# Reading a nanobody's interface with a bacterial peroxidase

The target is a bacterial peroxidase, or possibly one domain of it: MHDYTQAGLNPREKAIADFAVKVTRAPNTNCPDDIENLRSQGMSDRDIVSLVEIIAYYNMSTRIFESLSTIE

The starting nanobody, numbered sequentially rather than by an antibody scheme: QVQLVESGGGSVQAGGSLRLSCAASGSSIIILSAGWFRQAPGKEREGVAALDVLRGRTYYADSVKGRFTVSLDNAKNTVYLQMNSLKPEDTALYYCAADVLEIGPGGSPRLHPYWGQGTQVTVSA

Here is the predicted structure of the unmutated complex.
């Protein structure tokens, strides 16, 4: 269910998507392996910092969707 | 450059069904969230349904709950709105919107919101 499988994603994109899901659903991300996985896919430390900032921004902003709907 | 292309709108009798599609163009993109909004003449735009991919949650307006279903086909980067048991009050211009994570050639990520141009849904009594 929580497996984010996409046929159109290359390994780097999949690593990014998996990381974003993990950070969002399990916000305690104190795990060096997660960062090293991104580095192994060729991401610079600058790009990794940018990704973390984007995920943090996303998590702050998506609460707008919750206010627009009345789900149980 | 990412574009959202809506399709599936049209005219239908009350009680009928339609499926709206919203295809995100481009490669190296990841949809983080998507939503369907609608605006009827003389009314303010309202949220209809939303999908939060990162949280794995869906949201619906009370007026459509149980009748509409939002979903995502990740392989096609396409968001759907299945609309069943349609009523005349569902008549509106329907827009999709999405927060899209774009992955540059070097792996540089960027998040950007996109809106479609809208597709008309008309439900006759």
């Amino acid at each position: 269910m929580h497996d984010y499988t996409q046929a159109g994603l290359n390994p780097r994109e999949k690593a990014i998507a998996d990381f974003a899901v993990k950070v969002t659903r399990a916000p305690n991300t104190n795990c060096p392996d997660d960062i090293e996985n991104l580095r192994s896919q060729g991401m610079s430390d600058r790009d990794i910092v940018s990704l973390v900032e984007i995920i943090a921004y996303y998590n702050m902003s998506t609460r707008i969707f919750e206010s627009l709907s009345t789900i149980e | 450059q990412v574009q959202l292309v809506e399709s599936g709108g049209g005219s239908v009798q009350a009680g009928g069904s339609l499926r709206l599609s919203c295809a995100a163009s481009g490669s190296s993109i990841i949809i983080l969230s998507a939503g369907w909004f609608r605006q009827a003449p003389g009314k303010e735009r309202e949220g209809v349904a939303a999908l939060d991919v990162l949280r794995g949650r869906t949201y619906y307006a009370d007026s459509v709950k149980g009748r509409f279903t939002v979903s995502l086909d990740n392989a096609k980067n396409t968001v759907y709105l299945q609309m069943n048991s349609l009523k005349p009050e569902d008549t509106a211009l329907y827009y999709c919107a999405a927060d899209v994570l774009e992955i540059g050639p070097g792996g540089s990520p960027r998040l950007h919101p996109y809106w479609g141009q809208g597709t008309q849904v008309t439900v006759s009594a």

Every structure and binding effect here is computed, not measured.

## CDR3 and the target's tail

Problem: If the binder's CDR3 acquires arginine in place of Asp99 and leucine in place of Pro113, which way does predicted binding move?

Solution: Sharply upward. Neither old residue has a steady contact. Arg99 hydrogen-bonds to the backbone of the target's Ser67, and Leu113 packs against its Leu68 and Glu72. The pose also shifts, adding CDR2 contacts with the target's Ser61 and Ile64. Both longer side chains seem to reach unused surface, so they share the credit. This variant becomes the parent sequence, the baseline for comparison.

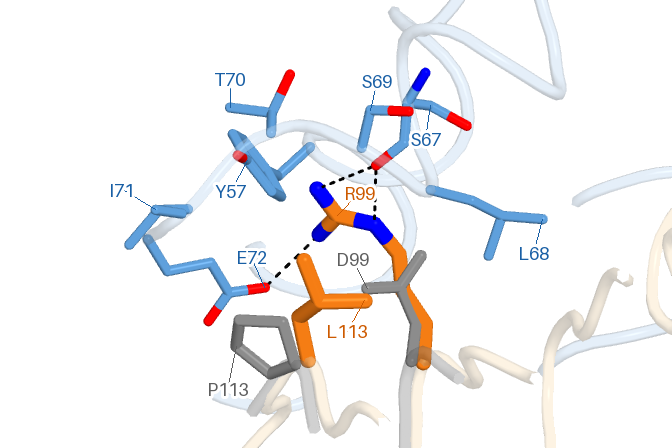
Arginine in place of Asp99 and leucine in place of Pro113 near the target's Ser67, Leu68 and Glu72, with old side chains gray, new ones orange and target residues blue. Here and below, any dashes link polar atoms that lie close in one sampled model; only those that persist from model to model count as bonds in the text.

## The loops around Ile16 and Tyr58

Problem: Classify the predicted effect on binding of isoleucine in place of Asp52 (CDR2) with phenylalanine in place of Ile103 (CDR3).

Solution: Greatly decreased. In the parent sequence, Asp52 hydrogen-bonds to the target's Tyr58 and Ile103 rests on its Ile16. Isoleucine's side chain cannot form that bond, and phenylalanine needs more room. The variant has no reliable pose, so either explanation is conjecture.

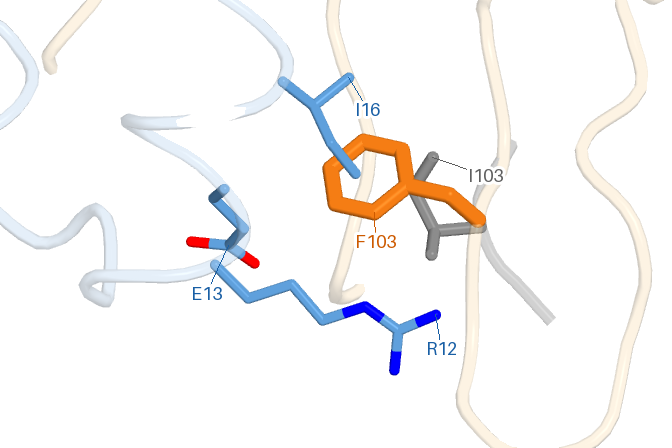
Phenylalanine in place of Ile103, beside the target's Arg12, Glu13 and Ile16.

Problem: With tyrosine in place of Leu54 (CDR2) and aspartate in place of Pro105 (CDR3), is binding predicted to be tighter or looser?

Solution: Much looser. Leu54 normally nestles among the target's Ala20, Val21, Thr24 and Tyr58, while Pro105's backbone bonds to its Arg12. A large polar ring may fit poorly, and losing proline may slacken CDR3, but no dependable pose emerges to test these ideas.

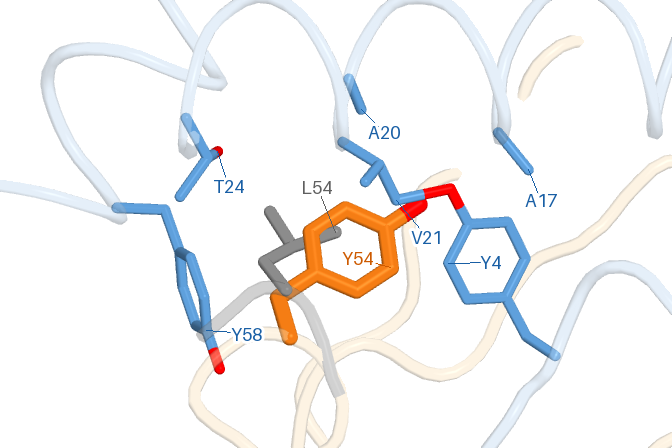
Tyrosine in place of Leu54, among the target's Ala20, Val21, Thr24 and Tyr58.

Problem: State how lysine in place of Ile29 (CDR1) and phenylalanine in place of Leu54 alter the modelled interaction.

Solution: It is greatly diminished. Position 29 only grazes the target either way. Phe54 keeps the backbone bond to the target's Arg25 but loses its Thr24, and the binder's Ser33 and Asp52 stop packing on Tyr58. The ring may be disturbing its neighbors, though lysine could contribute.

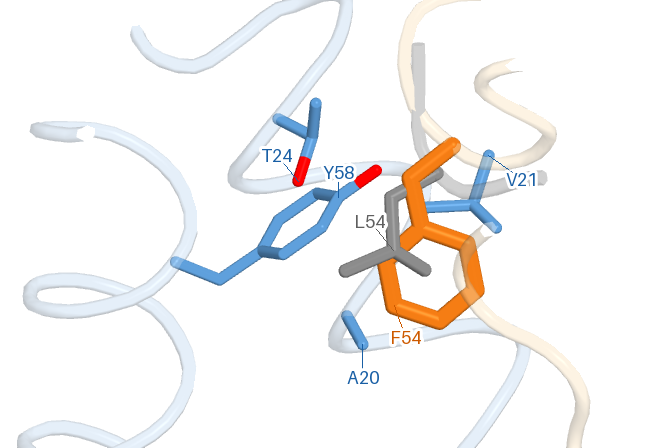
Phenylalanine in place of Leu54, with the target's Ala20, Val21, Thr24 and Tyr58.

## Along CDR3

Problem: What affinity change is expected from aspartate in place of both Arg99 and His112?

Solution: A large decrease. Asp99 gives up the bond to the target's Ser67 backbone, and Asp112 loses histidine's faint touch on Glu72. The pose shifts, costing packing on the target's Ile64 and Phe65. This supports a role for Arg99, although the second added negative charge may also hurt.

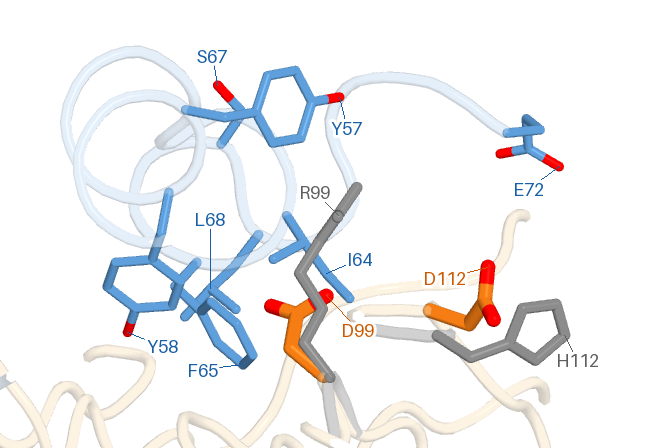
Aspartate in place of Arg99 and His112, near the target's Ser67, Leu68 and Glu72.

Problem: Is a variant with phenylalanine in place of Leu101 and proline in place of Gly107 predicted to bind worse, better or equally well?

Solution: Far worse. Phe101 keeps leucine's contact with the target's Ile54 and adds Ile16 and Leu51. However, Pro107 loses glycine's light contacts, and the binder's Pro109 comes off the target's Ser50, Leu51 and Ile54. The ring may displace that neighbor, or proline may bend the loop away.

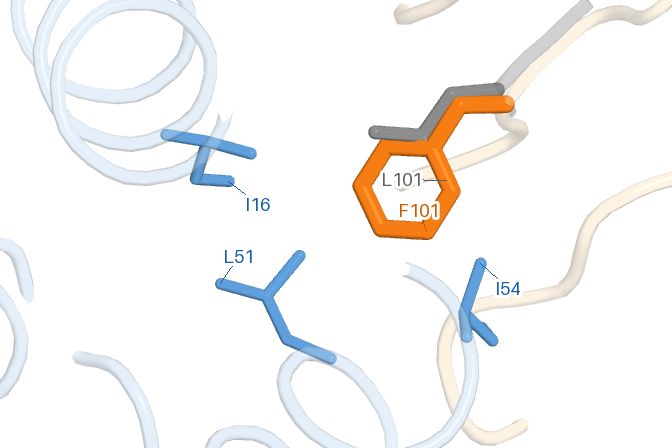
Phenylalanine in place of Leu101, beside the target's Ile16, Leu51 and Ile54.

## CDR2 and its neighbors

Problem: Suppose CDR2 acquires glutamine in place of Val53 and aspartate in place of Tyr59. Where does predicted binding go?

Solution: Essentially nowhere. Position 53 bonds to the target's Arg25 through its backbone, which glutamine preserves. Asp59 lies against the target's Phe65, where tyrosine lay against Ile64. Both positions appear tolerant, but the parent sequence stays as it is.

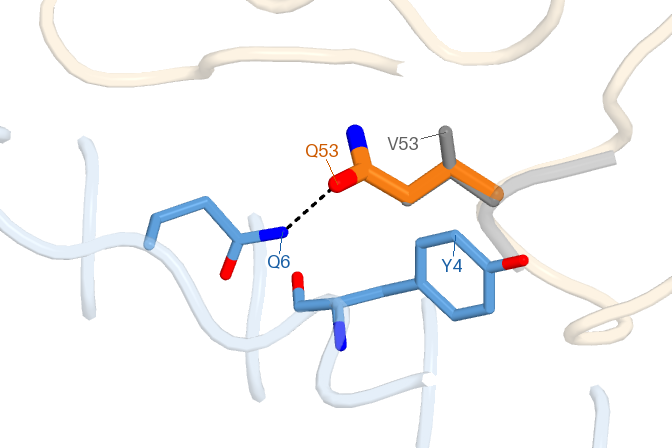
Glutamine in place of Val53, near the target's Tyr4 and Gln6.

Problem: Classify the expected effect on binding of arginine in place of Ser28 (CDR1) with methionine in place of Leu54.

Solution: Greatly decreased. Ser28's hydrogen bond to the target's Glu13 becomes mere packing, despite arginine's complementary charge. Met54 retains leucine's contacts, so these reveal no fault at that position. The lost bond may matter, as may methionine's greater flexibility.

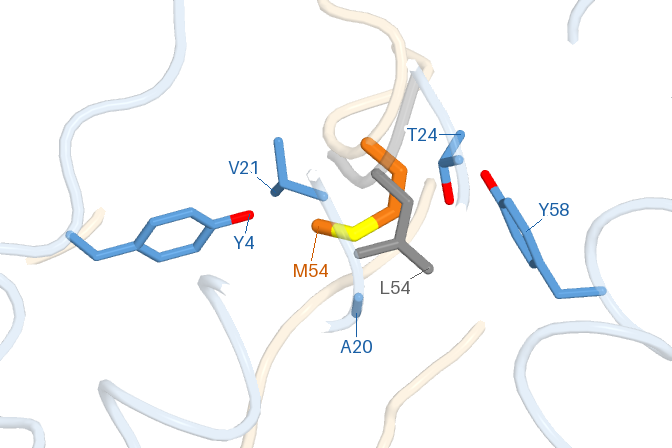
Methionine in place of Leu54, among the target's Ala20, Val21, Thr24 and Tyr58.

Problem: Do tyrosine in place of Arg55 (CDR2) and glutamine in place of Ser108 (CDR3) tighten or loosen modelled binding?

Solution: They loosen it greatly. Arg55 bonds to the backbone of the target's Asn59 and Ser61; tyrosine keeps only the Asn59 bond while packing on Thr24 and Tyr58. Gln108 touches the target's Asp47 without serine's hydrogen bond. The added packing apparently cannot repay these polar losses.

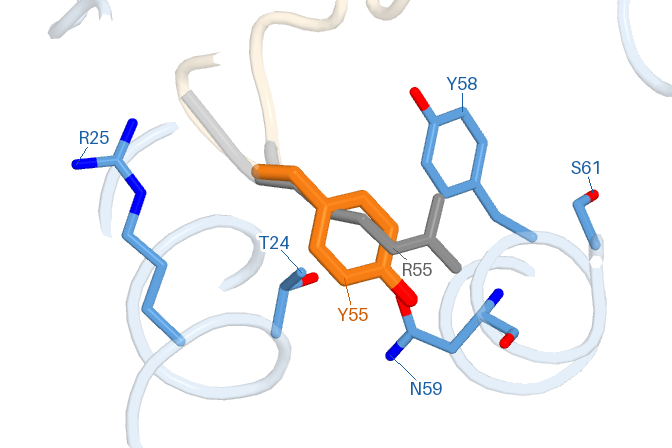
Tyrosine in place of Arg55, near the target's Thr24, Tyr58, Asn59 and Ser61.

## The Leu51 and Ala20 patches

Problem: State how serine in place of Gly107 and leucine in place of Pro109, both in CDR3, alter the predicted interaction.

Solution: It is much diminished. Ser107 gains a hydrogen bond to the target's Arg12. Yet of proline's target partners, Asp47, Ser50, Leu51 and Ile54, leucine keeps only Leu51 and Ile54, and the binder's Arg99 loses its bond to Ser67. Either swap might be repositioning the loop.

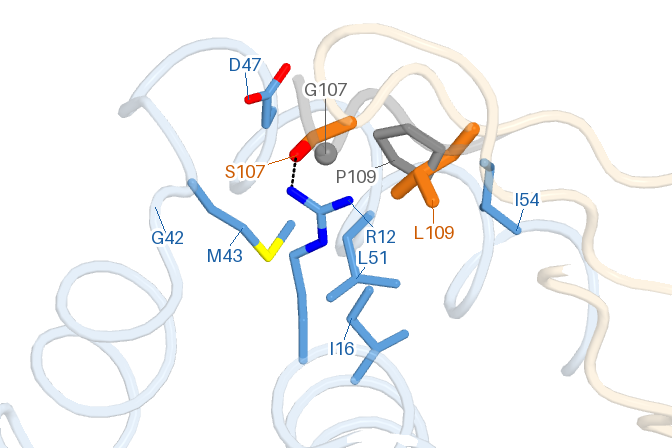
Leucine in place of Pro109 and serine in place of Gly107, near the target's Arg12, Asp47, Leu51 and Ile54.

Problem: What affinity change is expected from tyrosine in place of Leu54 with methionine in place of Ile103?

Solution: A large decrease. Met103 spreads from the target's Ile16 onto Glu13 and Ala17, while the binder's Ile30 loses Glu13 and Ile16. Tyr54 gives up the target's Ala20 and Tyr58 and the backbone bond to Arg25. Leucine seems to fit this hollow best, though it is never swapped alone.

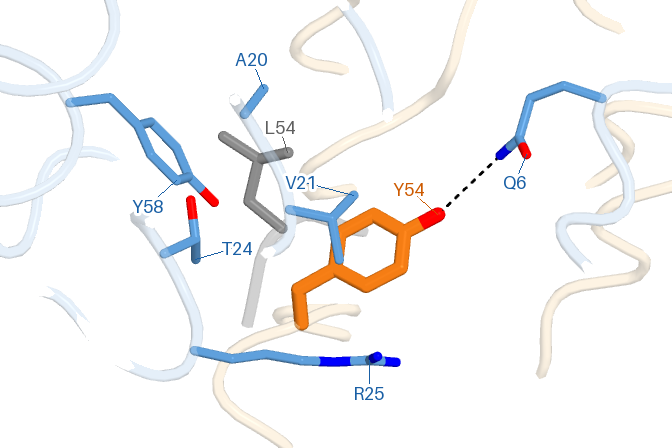
Tyrosine in place of Leu54, beside the target's Val21, Thr24, Arg25 and Tyr58.

Problem: With serine in place of Gly107 and arginine in place of Pro109, is predicted binding worse, better or equivalent?

Solution: Worse. Ser107 only brushes the target's Arg12 and Asp47, and Arg109 trades proline's broad packing for a glancing contact with Ile54. A long, charged side chain probably suits this largely nonpolar patch poorly, though losing glycine may also count.

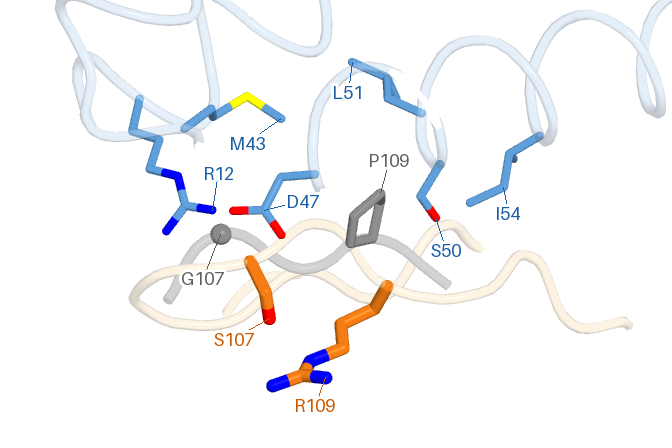
Arginine in place of Pro109 and serine in place of Gly107, near the target's Asp47, Leu51 and Ile54.

Problem: If CDR3 acquires serine in place of Gly106 and valine in place of Pro109, which way does modelled binding move?

Solution: Upward. Ser106, like glycine, just skims the target. Val109 loses the target's Asp47 but holds Ser50, Leu51 and Ile54, and the binder's Ile103 gains Glu13. Compact, nonpolar valine plausibly fits where proline did, though the contacts do not clearly explain the gain. Both swaps join the parent sequence.

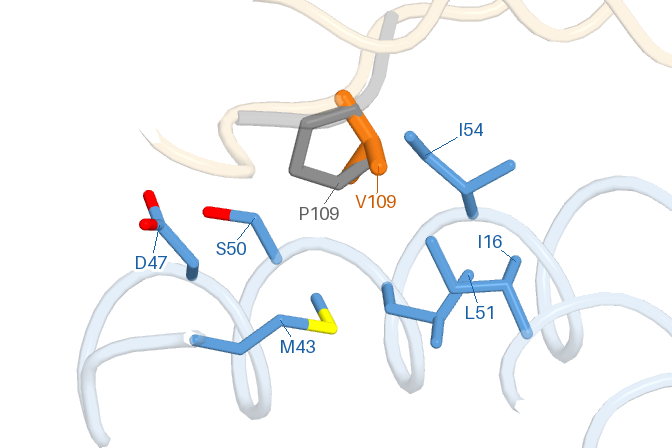
Valine in place of Pro109, with the target's Asp47, Ser50, Leu51 and Ile54.

## CDR1 and the surroundings of Tyr58

Problem: Classify the predicted effect on binding of leucine in place of Ile30 with phenylalanine in place of Leu32, both in CDR1.

Solution: Increased. Leu30 keeps the target's Tyr4 and Ala17 and exchanges Ile16 for Leu9. Phe32 preserves the packing and backbone bond with the target's Tyr58 and also reaches Ala20, whose small side chain may leave room for a ring. The pair probably fills this nonpolar surface better, and both enter the parent sequence.

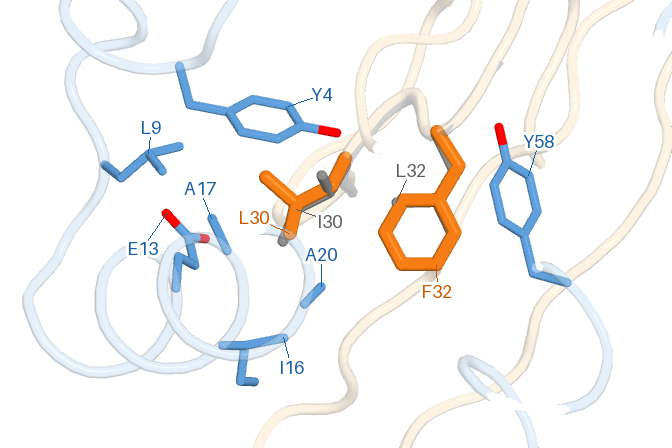
Leucine in place of Ile30 and phenylalanine in place of Leu32, near the target's Tyr4, Leu9, Ala20 and Tyr58.

Problem: Is binding expected to be tighter or looser with methionine in place of Ala34 (CDR1) and histidine in place of Arg55?

Solution: Looser. Position 34 scarcely meets the target's Leu68 with either residue. His55 packs on the target's Thr24 and Tyr58 and bonds to Asn59, but lacks arginine's backbone bonds, perhaps because it is shorter. The pose shifts, and CDR1 gains some packing but loses hydrogen bonds to the target's Glu13 and Tyr4.

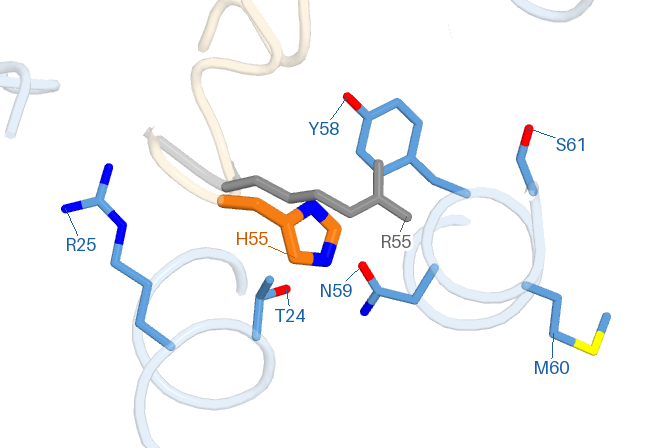
Histidine in place of Arg55, near the target's Thr24, Tyr58, Asn59 and Ser61.

Problem: State how glutamate in place of Asp52 and methionine in place of Val109 alter the computed interaction.

Solution: It is greatly diminished. Glu52 keeps the charge but loses the hydrogen bond to the target's Tyr58 and the packing on Ile64. Met109 leaves the target's Ser50 and Ile54 for Met43 and Asp47, retaining Leu51. Both side chains may simply be too long.

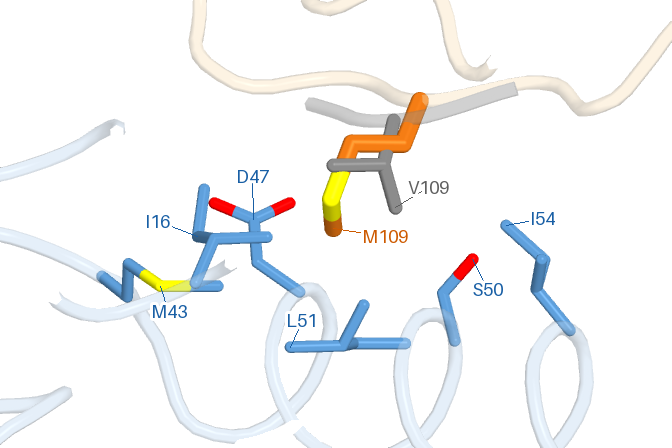
Methionine in place of Val109, among the target's Met43, Asp47, Leu51 and Ile54.

## What the peroxidase asks of a binder

The best design carries Leu30, Phe32, Arg99, Ser106, Val109 and Leu113, and is predicted to bind far better than the start: QVQLVESGGGSVQAGGSLRLSCAASGSSILIFSAGWFRQAPGKEREGVAALDVLRGRTYYADSVKGRFTVSLDNAKNTVYLQMNSLKPEDTALYYCAARVLEIGPSGSVRLHLYWGQGTQVTVSA

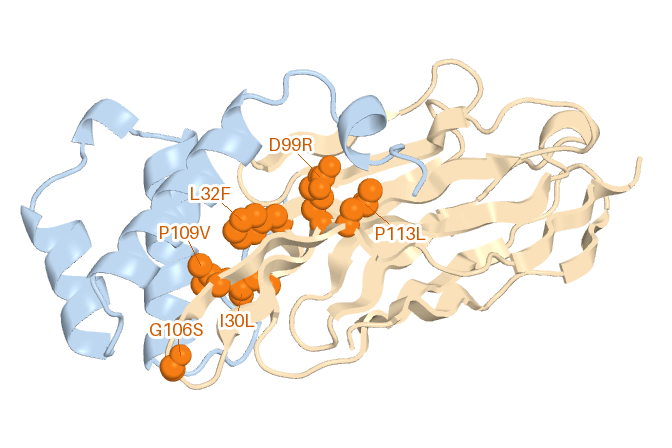
The final complex, with the target pale blue, the binder pale orange and side chains that differ from the start as orange spheres.

Because the swaps come in pairs, preferences at single positions are inferences. The predictions favor well-fitted nonpolar side chains on the target's helices. The binder's Phe32 and Leu54 cover Ala20 and Tyr58, its Leu30 meets Ala17, and its Ile103 meets Ile16. Leu101 and a compact Val109 sit on the target's Ile54, and Leu113 sits on its Leu68.

They also favor polar side chains of the right reach: Asp52 for the target's Tyr58, Ser28 for its Glu13, Arg55 for its Asn59 and Ser61 backbone, and Arg99 for its Ser67 backbone. Binder positions 53 and 59 look more forgiving.

The models discourage rings or methionine at binder position 54, rings at 55, long side chains at 109, bulkier residues at 101 and 103, and replacing Asp52 or Gly107. A new contact is seldom predicted to pay when it costs an established one.